# Nanobody mutations against the UPF0401 protein ECP_3010

The nanobody covers a surface of strands and loops on ECP_3010, a UPF0401 protein from Escherichia coli. There, arginines and acidic residues lie alongside an aromatic patch of tryptophan and phenylalanine.

Target sequence: MPGCTSRLLPEGPFSRNQALAVTTAYLNVLIEDDQGTHFRLVIRNAEGQLRWRCWNFEPDAGKQLNPYLASEGILRQ

Starting nanobody: EVQLVESGGGLVQAGGSLRLSCAASGFSVRYSDMGWYRQAPGKQRVVVASITSGGRTAYPDSVKGRFTISRDNAKNTVYLQMNSLKPEDTAVYYCAKDEPRIGGYIFHWGQGTQVTVSS

Predicted complex (target, then binder):
């Protein structure tokens, strides 16, 4: 199963377009608390339980999220 | 019953400081994701500070370096220290508890405290 390659974020803050690329790629990744410029990107498991989230403006936002994208992201297909 | 009561708002000159308090009851702030939001008239509520149960804080660029969220678990209280205040910071400030749910979350809000920064 070659699905070990995942769509990752930049390690720092990320843009809305970068977040949308991720929510398009993964079924279980959502934008929540969306204030326009600022929003959270959220990863939930198959049961809907929160695994991780952070604001798009955090200095290490992508570094926080990328391990969860790699390990728990459910690719759209 | 979750309750959040904000205090410490008021009128302050530009460049001044205020410390807001959020007294919580019905839950422990120690184990909760908490935040400060503000709302200017006719605008949506927006985040100005957050703190996770693990203690990680986050600030948008508009307030970073000027605002600090903290908590005192013994008093079950969350604080927002606001320094170098600007007229743009004028808003009602709300304390929030973010309670995760299956497939979503619930915000619990206080009644808010007015902060007015004069030029």
């Amino acid at each position: 199963m070659p699905g070990c390659t995942s769509r990752l974020l930049p390690e720092g803050p990320f843009s809305r377009n970068q977040a949308l690329a991720v929510t398009t790629a993964y079924l279980n990744v959502l934008i929540e608390d969306d204030q326009g410029t600022h929003f959270r990107l959220v990863i939930r498991n198959a049961e809907g339980q929160l695994r991780w989230r952070c604001w798009n403006f955090e200095p290490d936002a992508g570094k926080q999220l990328n391990p969860y994208l790699a390990s728990e992201g459910i690719l759209r297909q | 019953e979750v309750q959040l009561v904000e205090s410490g708002g008021g009128l302050v000159q530009a460049g001044g400081s205020l410390r807001l308090s959020c007294a919580a009851s019905g839950f422990s702030v120690r184990y909760s994701d908490m935040g400060w939001y503000r709302q200017a008239p006719g605008k949506q509520r927006v985040v100005v500070a957050s703190i996770t149960s693990g203690g990680r804080t986050a600030y948008p660029d508009s307030v970073k370096g000027r605002f600090t969220i903290s908590r005192d678990n013994a008093k079950n209280t969350v604080y927002l220290q606001m320094n170098s205040l600007k007229p743009e910071d004028t808003a009602v400030y709300y304390c929030a508890k973010d309670e995760p749910r299956i497939g979503g979350y619930i915000f619990h809000w206080g009644q808010g405290t007015q902060v007015t920064v004069s030029s």

All structures and outcomes described here come from computation, not experiment. Residues are numbered sequentially along each chain rather than by an antibody convention. Each variant is compared with the current lead, initially the starting nanobody.

## Glycine 104 to tyrosine

Mutating glycine 104 to tyrosine in CDR3 is predicted to be very damaging. The glycine backbone hydrogen-bonds to target Arg44, whereas tyrosine finds no stable partner. Binder Arg101 and Gly103 also lose their backbone hydrogen bonds, and binder Asp98 its salt bridge to target Arg53, suggesting that the ring disturbs the whole loop.

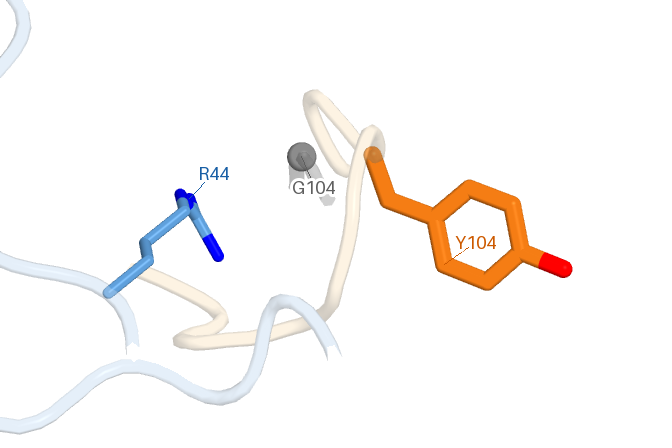
Glycine 104 to tyrosine near target Arg44, with the old residue gray, the new orange and the target blue. The close-ups each come from a single predicted structure, whose polar contacts are dashed; the text counts only contacts that most of the models share.

## Arginine 56 to tyrosine

The CDR2 variant arginine 56 to tyrosine ranks far worse. Arginine forms a salt bridge with target Glu58 and a hydrogen bond with target Gln64. The tyrosine cannot be placed reliably, so loss of the charge pair is only a plausible explanation.

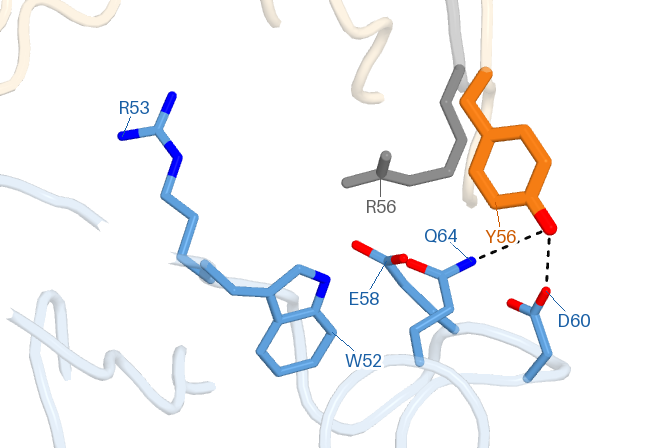
Arginine 56 to tyrosine near target Trp52, Glu58 and Gln64.

## Isoleucine 102 to leucine

Changing isoleucine 102 to leucine in CDR3 gives a variant that scores below the current lead. Isoleucine rests against target Gly48 and Gln49, while leucine reaches only Gln49. Several other contacts rearrange, so the different branching may fit less well in this version of the loop.

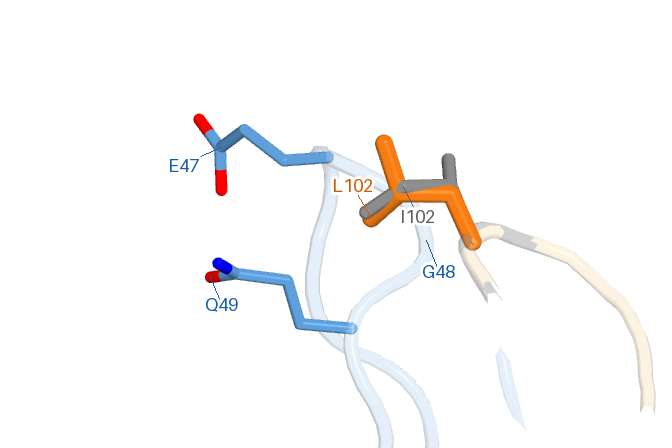
Isoleucine 102 to leucine beside target Glu47, Gly48 and Gln49.

## Aspartate 33 to tryptophan

In the binder's CDR1, aspartate 33 to tryptophan is predicted to be damaging. Tryptophan lies against target Arg53, with which the aspartate forms a salt bridge. Aromatic contact apparently does not make up for the missing negative charge.

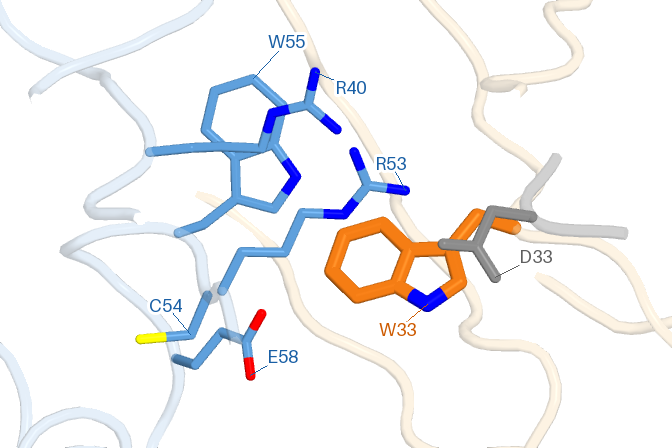
Binder aspartate 33 to tryptophan near target Arg40, Arg53 and Trp55.

## Glycine 104 to glutamine

With glycine 104 mutated to glutamine, the design ranks worse. Binder positions 104 and 101 again lose their backbone hydrogen bonds to target Arg44, although binder Pro100 gains one. Since a flexible polar side chain also does poorly, the loop may depend on glycine's small size or backbone freedom.

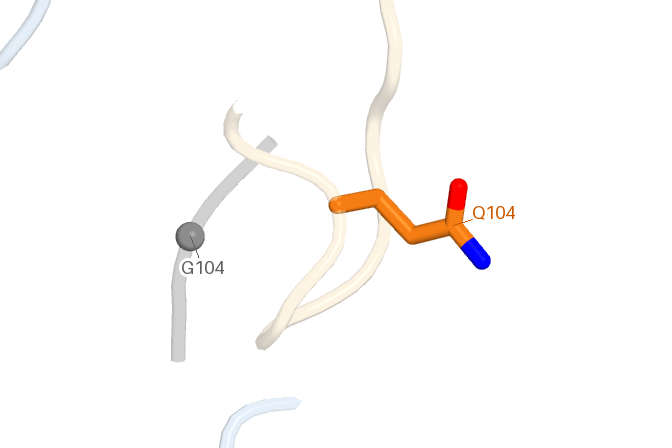
Glycine 104 to glutamine, with the old binder superimposed on the new pose.

## Arginine 56 to lysine

The arginine 56 to lysine variant probably ranks worse. Lysine pairs with target Asp60, giving up arginine's links to target Glu58 and Gln64. Positive charge alone may be insufficient here, as arginine's broad guanidinium group can engage several partners at once.

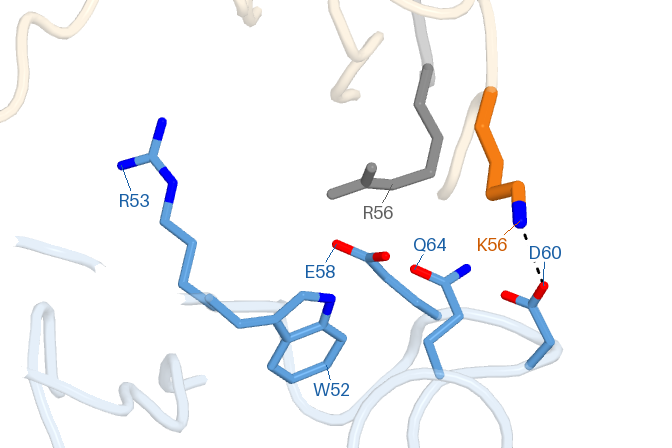
Arginine 56 to lysine near target Glu58, Asp60 and Gln64.

## Arginine 101 to tyrosine, isoleucine 102 to leucine and tyrosine 105 to serine

Together, arginine 101 to tyrosine, isoleucine 102 to leucine and tyrosine 105 to serine are predicted to be tolerated, ranking about level with the current lead. In CDR3, Tyr101 keeps the backbone hydrogen bond to target Arg44, and Leu102 touches only target Gln49. Ser105 exchanges tyrosine's contacts with target Glu32 and Asp33 for a hydrogen bond to target Arg53. The other mutations may offset the leucine's earlier cost, but the starting nanobody remains the lead.

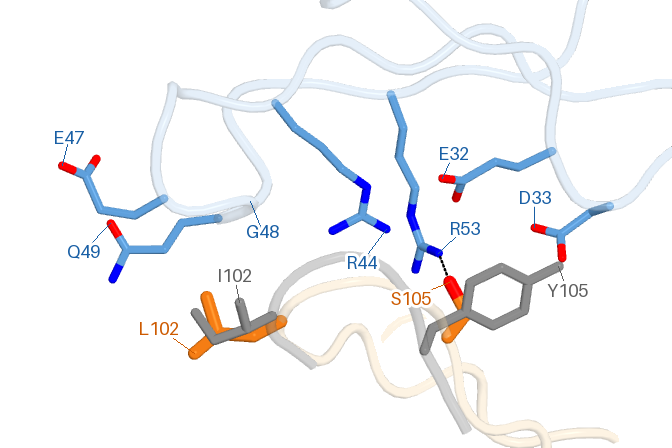
Tyrosine 105 to serine and isoleucine 102 to leucine near target Glu32, Asp33, Gln49 and Arg53.

## Threonine 57 to isoleucine, proline 100 to aspartate and tyrosine 105 to serine

A variant combining threonine 57 to isoleucine, proline 100 to aspartate and tyrosine 105 to serine scores above the current lead and replaces it. In CDR3, Asp100 retains proline's contact with target Leu50 and adds a salt bridge to target Arg44, while Ser105 again bonds to target Arg53. CDR2 position 57 has no lasting contact before or after. Better pairing with the target's arginines could explain the gain, although no single mutation can be credited.

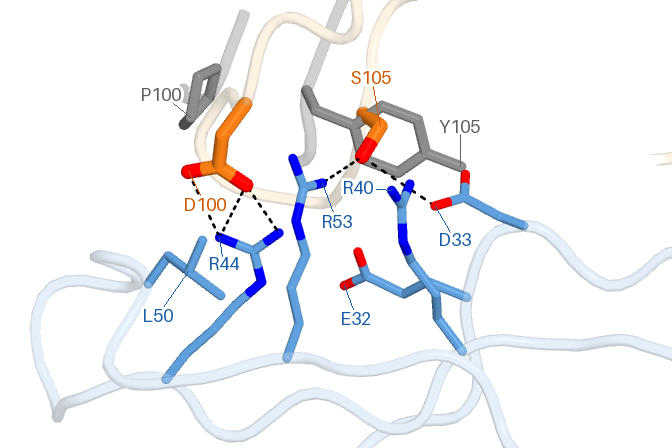
Tyrosine 105 to serine and proline 100 to aspartate near target Arg44, Leu50 and Arg53.

## Isoleucine 102 to leucine

On this new background, isoleucine 102 to leucine ranks slightly better and is carried forward. Both side chains touch target Gly48, but hydrogen bonds appear from binder Gly104 to target Glu32 and from binder Ser105 to target Asp33 and Arg40. The reversal of the earlier result suggests that leucine's effect depends on the surrounding loop.

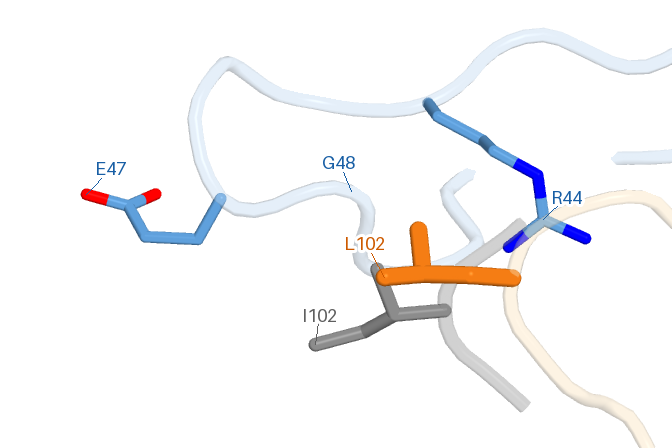
Isoleucine 102 to leucine beside target Arg44, Glu47 and Gly48.

## Tyrosine 59 to tryptophan, glycine 103 to glutamine and glycine 104 to tyrosine

The combination of tyrosine 59 to tryptophan, glycine 103 to glutamine and glycine 104 to tyrosine scores far below the current lead. Either ring at CDR2 position 59 only grazes target Phe57. Binder Gln103 gains a backbone hydrogen bond to target Gly48, while Tyr104 loses glycine's bond to target Glu32. Its earlier result makes Tyr104 the likeliest cause, though this variant does not isolate it.

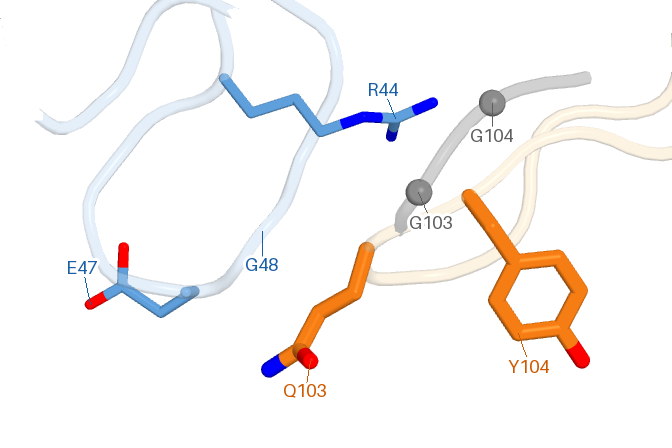
Glycine 103 to glutamine and glycine 104 to tyrosine near target Arg44 and Gly48, with the old binder superimposed on the new pose.

## Phenylalanine 107 to lysine

Mutating phenylalanine 107 to lysine in CDR3 is predicted to be advantageous, and this variant becomes the current lead. Phenylalanine merely leans on target Asp33, whereas lysine forms a salt bridge with it. That pairing appears to outweigh any repulsion from nearby target Arg40. Binder Ser50 and Gly103 also gain hydrogen bonds, to target Trp55 and Gly48 respectively.

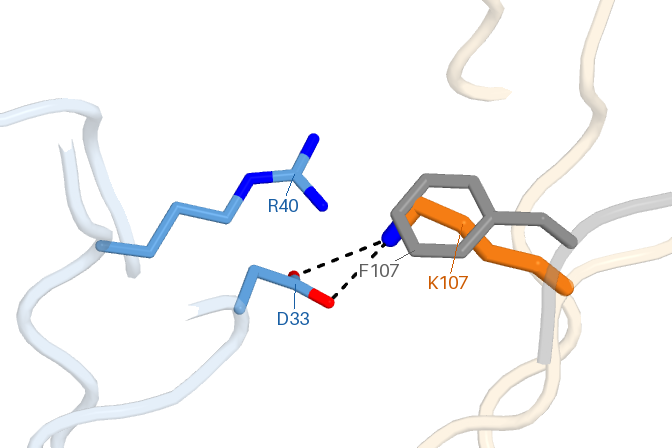
Phenylalanine 107 to lysine beside target Asp33 and Arg40.

## Lysine 107 to leucine

The lysine 107 to leucine variant ranks far worse. The salt bridge to target Asp33 disappears, and leucine makes no persistent contact in its place. This supports the inference that the site favors a positive charge over a hydrophobic group.

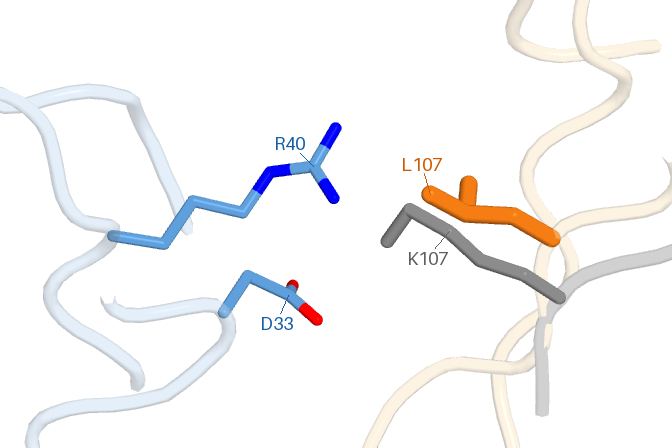
Lysine 107 to leucine beside target Asp33 and Arg40.

## Alanine 58 to methionine

In CDR2, alanine 58 to methionine scores below the current lead. Both residues sit against target Phe57 and Glu58, so the longer chain gains no new partner. Binder Arg56 loses contact with target Trp52, and binder Gln44 its hydrogen bond to target Gln35, perhaps because the added bulk shifts the interface.

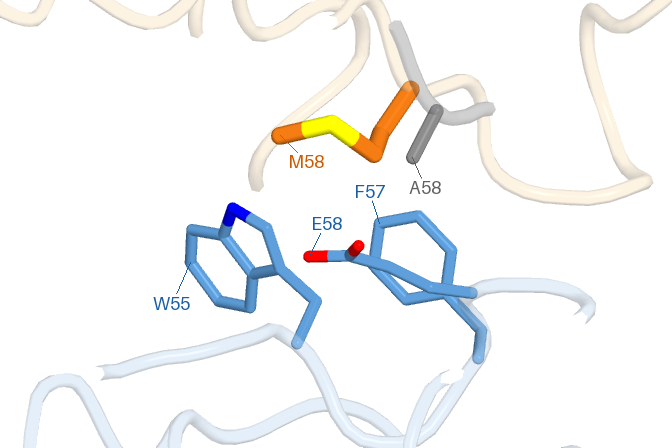
Alanine 58 to methionine near target Trp55, Phe57 and Glu58.

## Glycine 103 to lysine

Changing glycine 103 to lysine leaves the ranking essentially unchanged, and the mutation is not kept. This CDR3 position bonds to target Gly48 backbone to backbone, which lysine does too. It seems to have more room for a side chain than position 104.

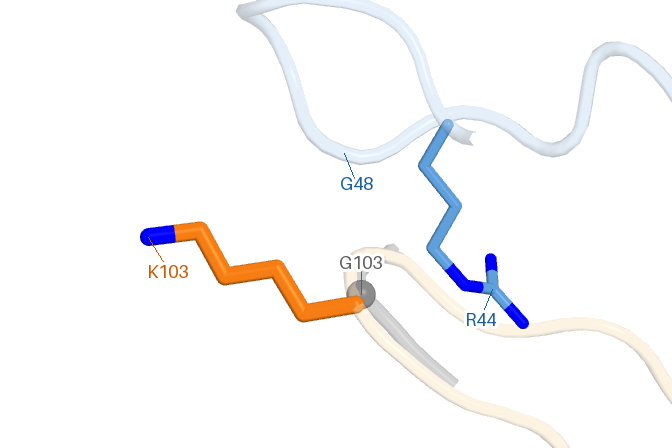
Glycine 103 to lysine near target Arg44 and Gly48.

## Lysine 107 to arginine

Lysine 107 to arginine is predicted to be tolerated, with no clear gain, so lysine stays. Arginine preserves both the salt bridge to target Asp33 and the proximity to target Arg40. Although a few contacts elsewhere are lost, charge appears to matter more here than side-chain shape.

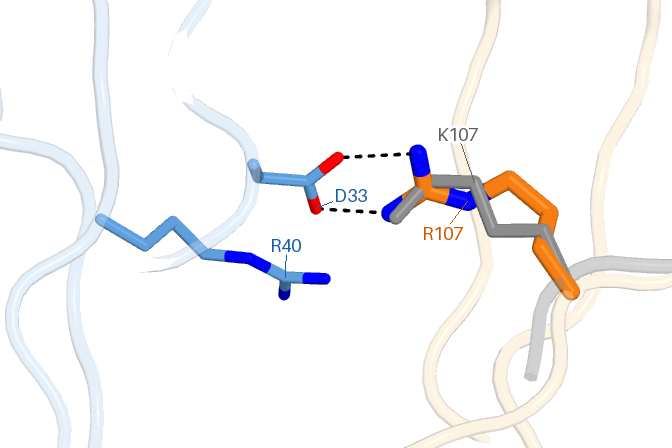
Lysine 107 to arginine beside target Asp33 and Arg40.

## Arginine 101 to tyrosine

As a single mutation, arginine 101 to tyrosine scores slightly above the current lead and is retained. Either residue only brushes target Arg44 and Gly48, and binder Ser50 loses its hydrogen bond to target Trp55. The contacts do not explain this small gain.

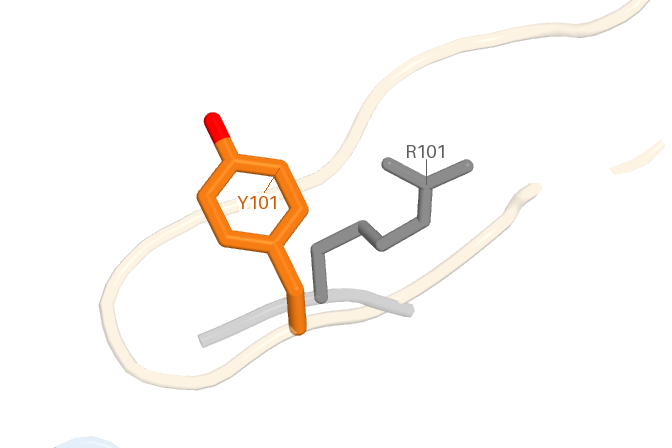
Arginine 101 to tyrosine in the binder.

## The resulting design and what the target favors

The best design carries threonine 57 to isoleucine, proline 100 to aspartate, arginine 101 to tyrosine, isoleucine 102 to leucine, tyrosine 105 to serine and phenylalanine 107 to lysine. It ranks far better than the starting nanobody, and its interface is predicted with confidence.

Final nanobody: EVQLVESGGGLVQAGGSLRLSCAASGFSVRYSDMGWYRQAPGKQRVVVASITSGGRIAYPDSVKGRFTISRDNAKNTVYLQMNSLKPEDTAVYYCAKDEDYLGGSIKHWGQGTQVTVSS

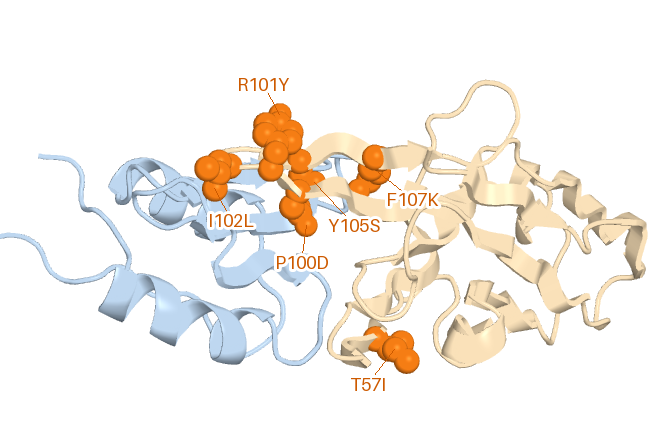
The final complex, with the target pale blue, the binder pale orange and the mutated side chains as orange spheres.

The predictions favor a binder that matches the target's charges locally. Acidic residues at binder positions 33, 98 and 100 all pair with target Arg53 in the final model, and Asp98 also reaches target Arg40. Binder position 107 favors lysine or arginine opposite target Asp33, while position 56 does best with arginine, which spans target Glu58 and Gln64.

In CDR3, backbone hydrogen bonds hold target Arg44 and Gly48. Glycine is favored at binder position 104, position 103 accepts lysine, and the choice between leucine and isoleucine at 102 depends on context. Binder framework residues Tyr37, Val47 and Pro60 cover target Trp55 and Phe57, although no variant tests them.

The predictions argue against adding bulk at binder positions 58 and 104, and against replacing the charged partners at binder positions 33, 56 and 107 with aromatic or hydrophobic side chains.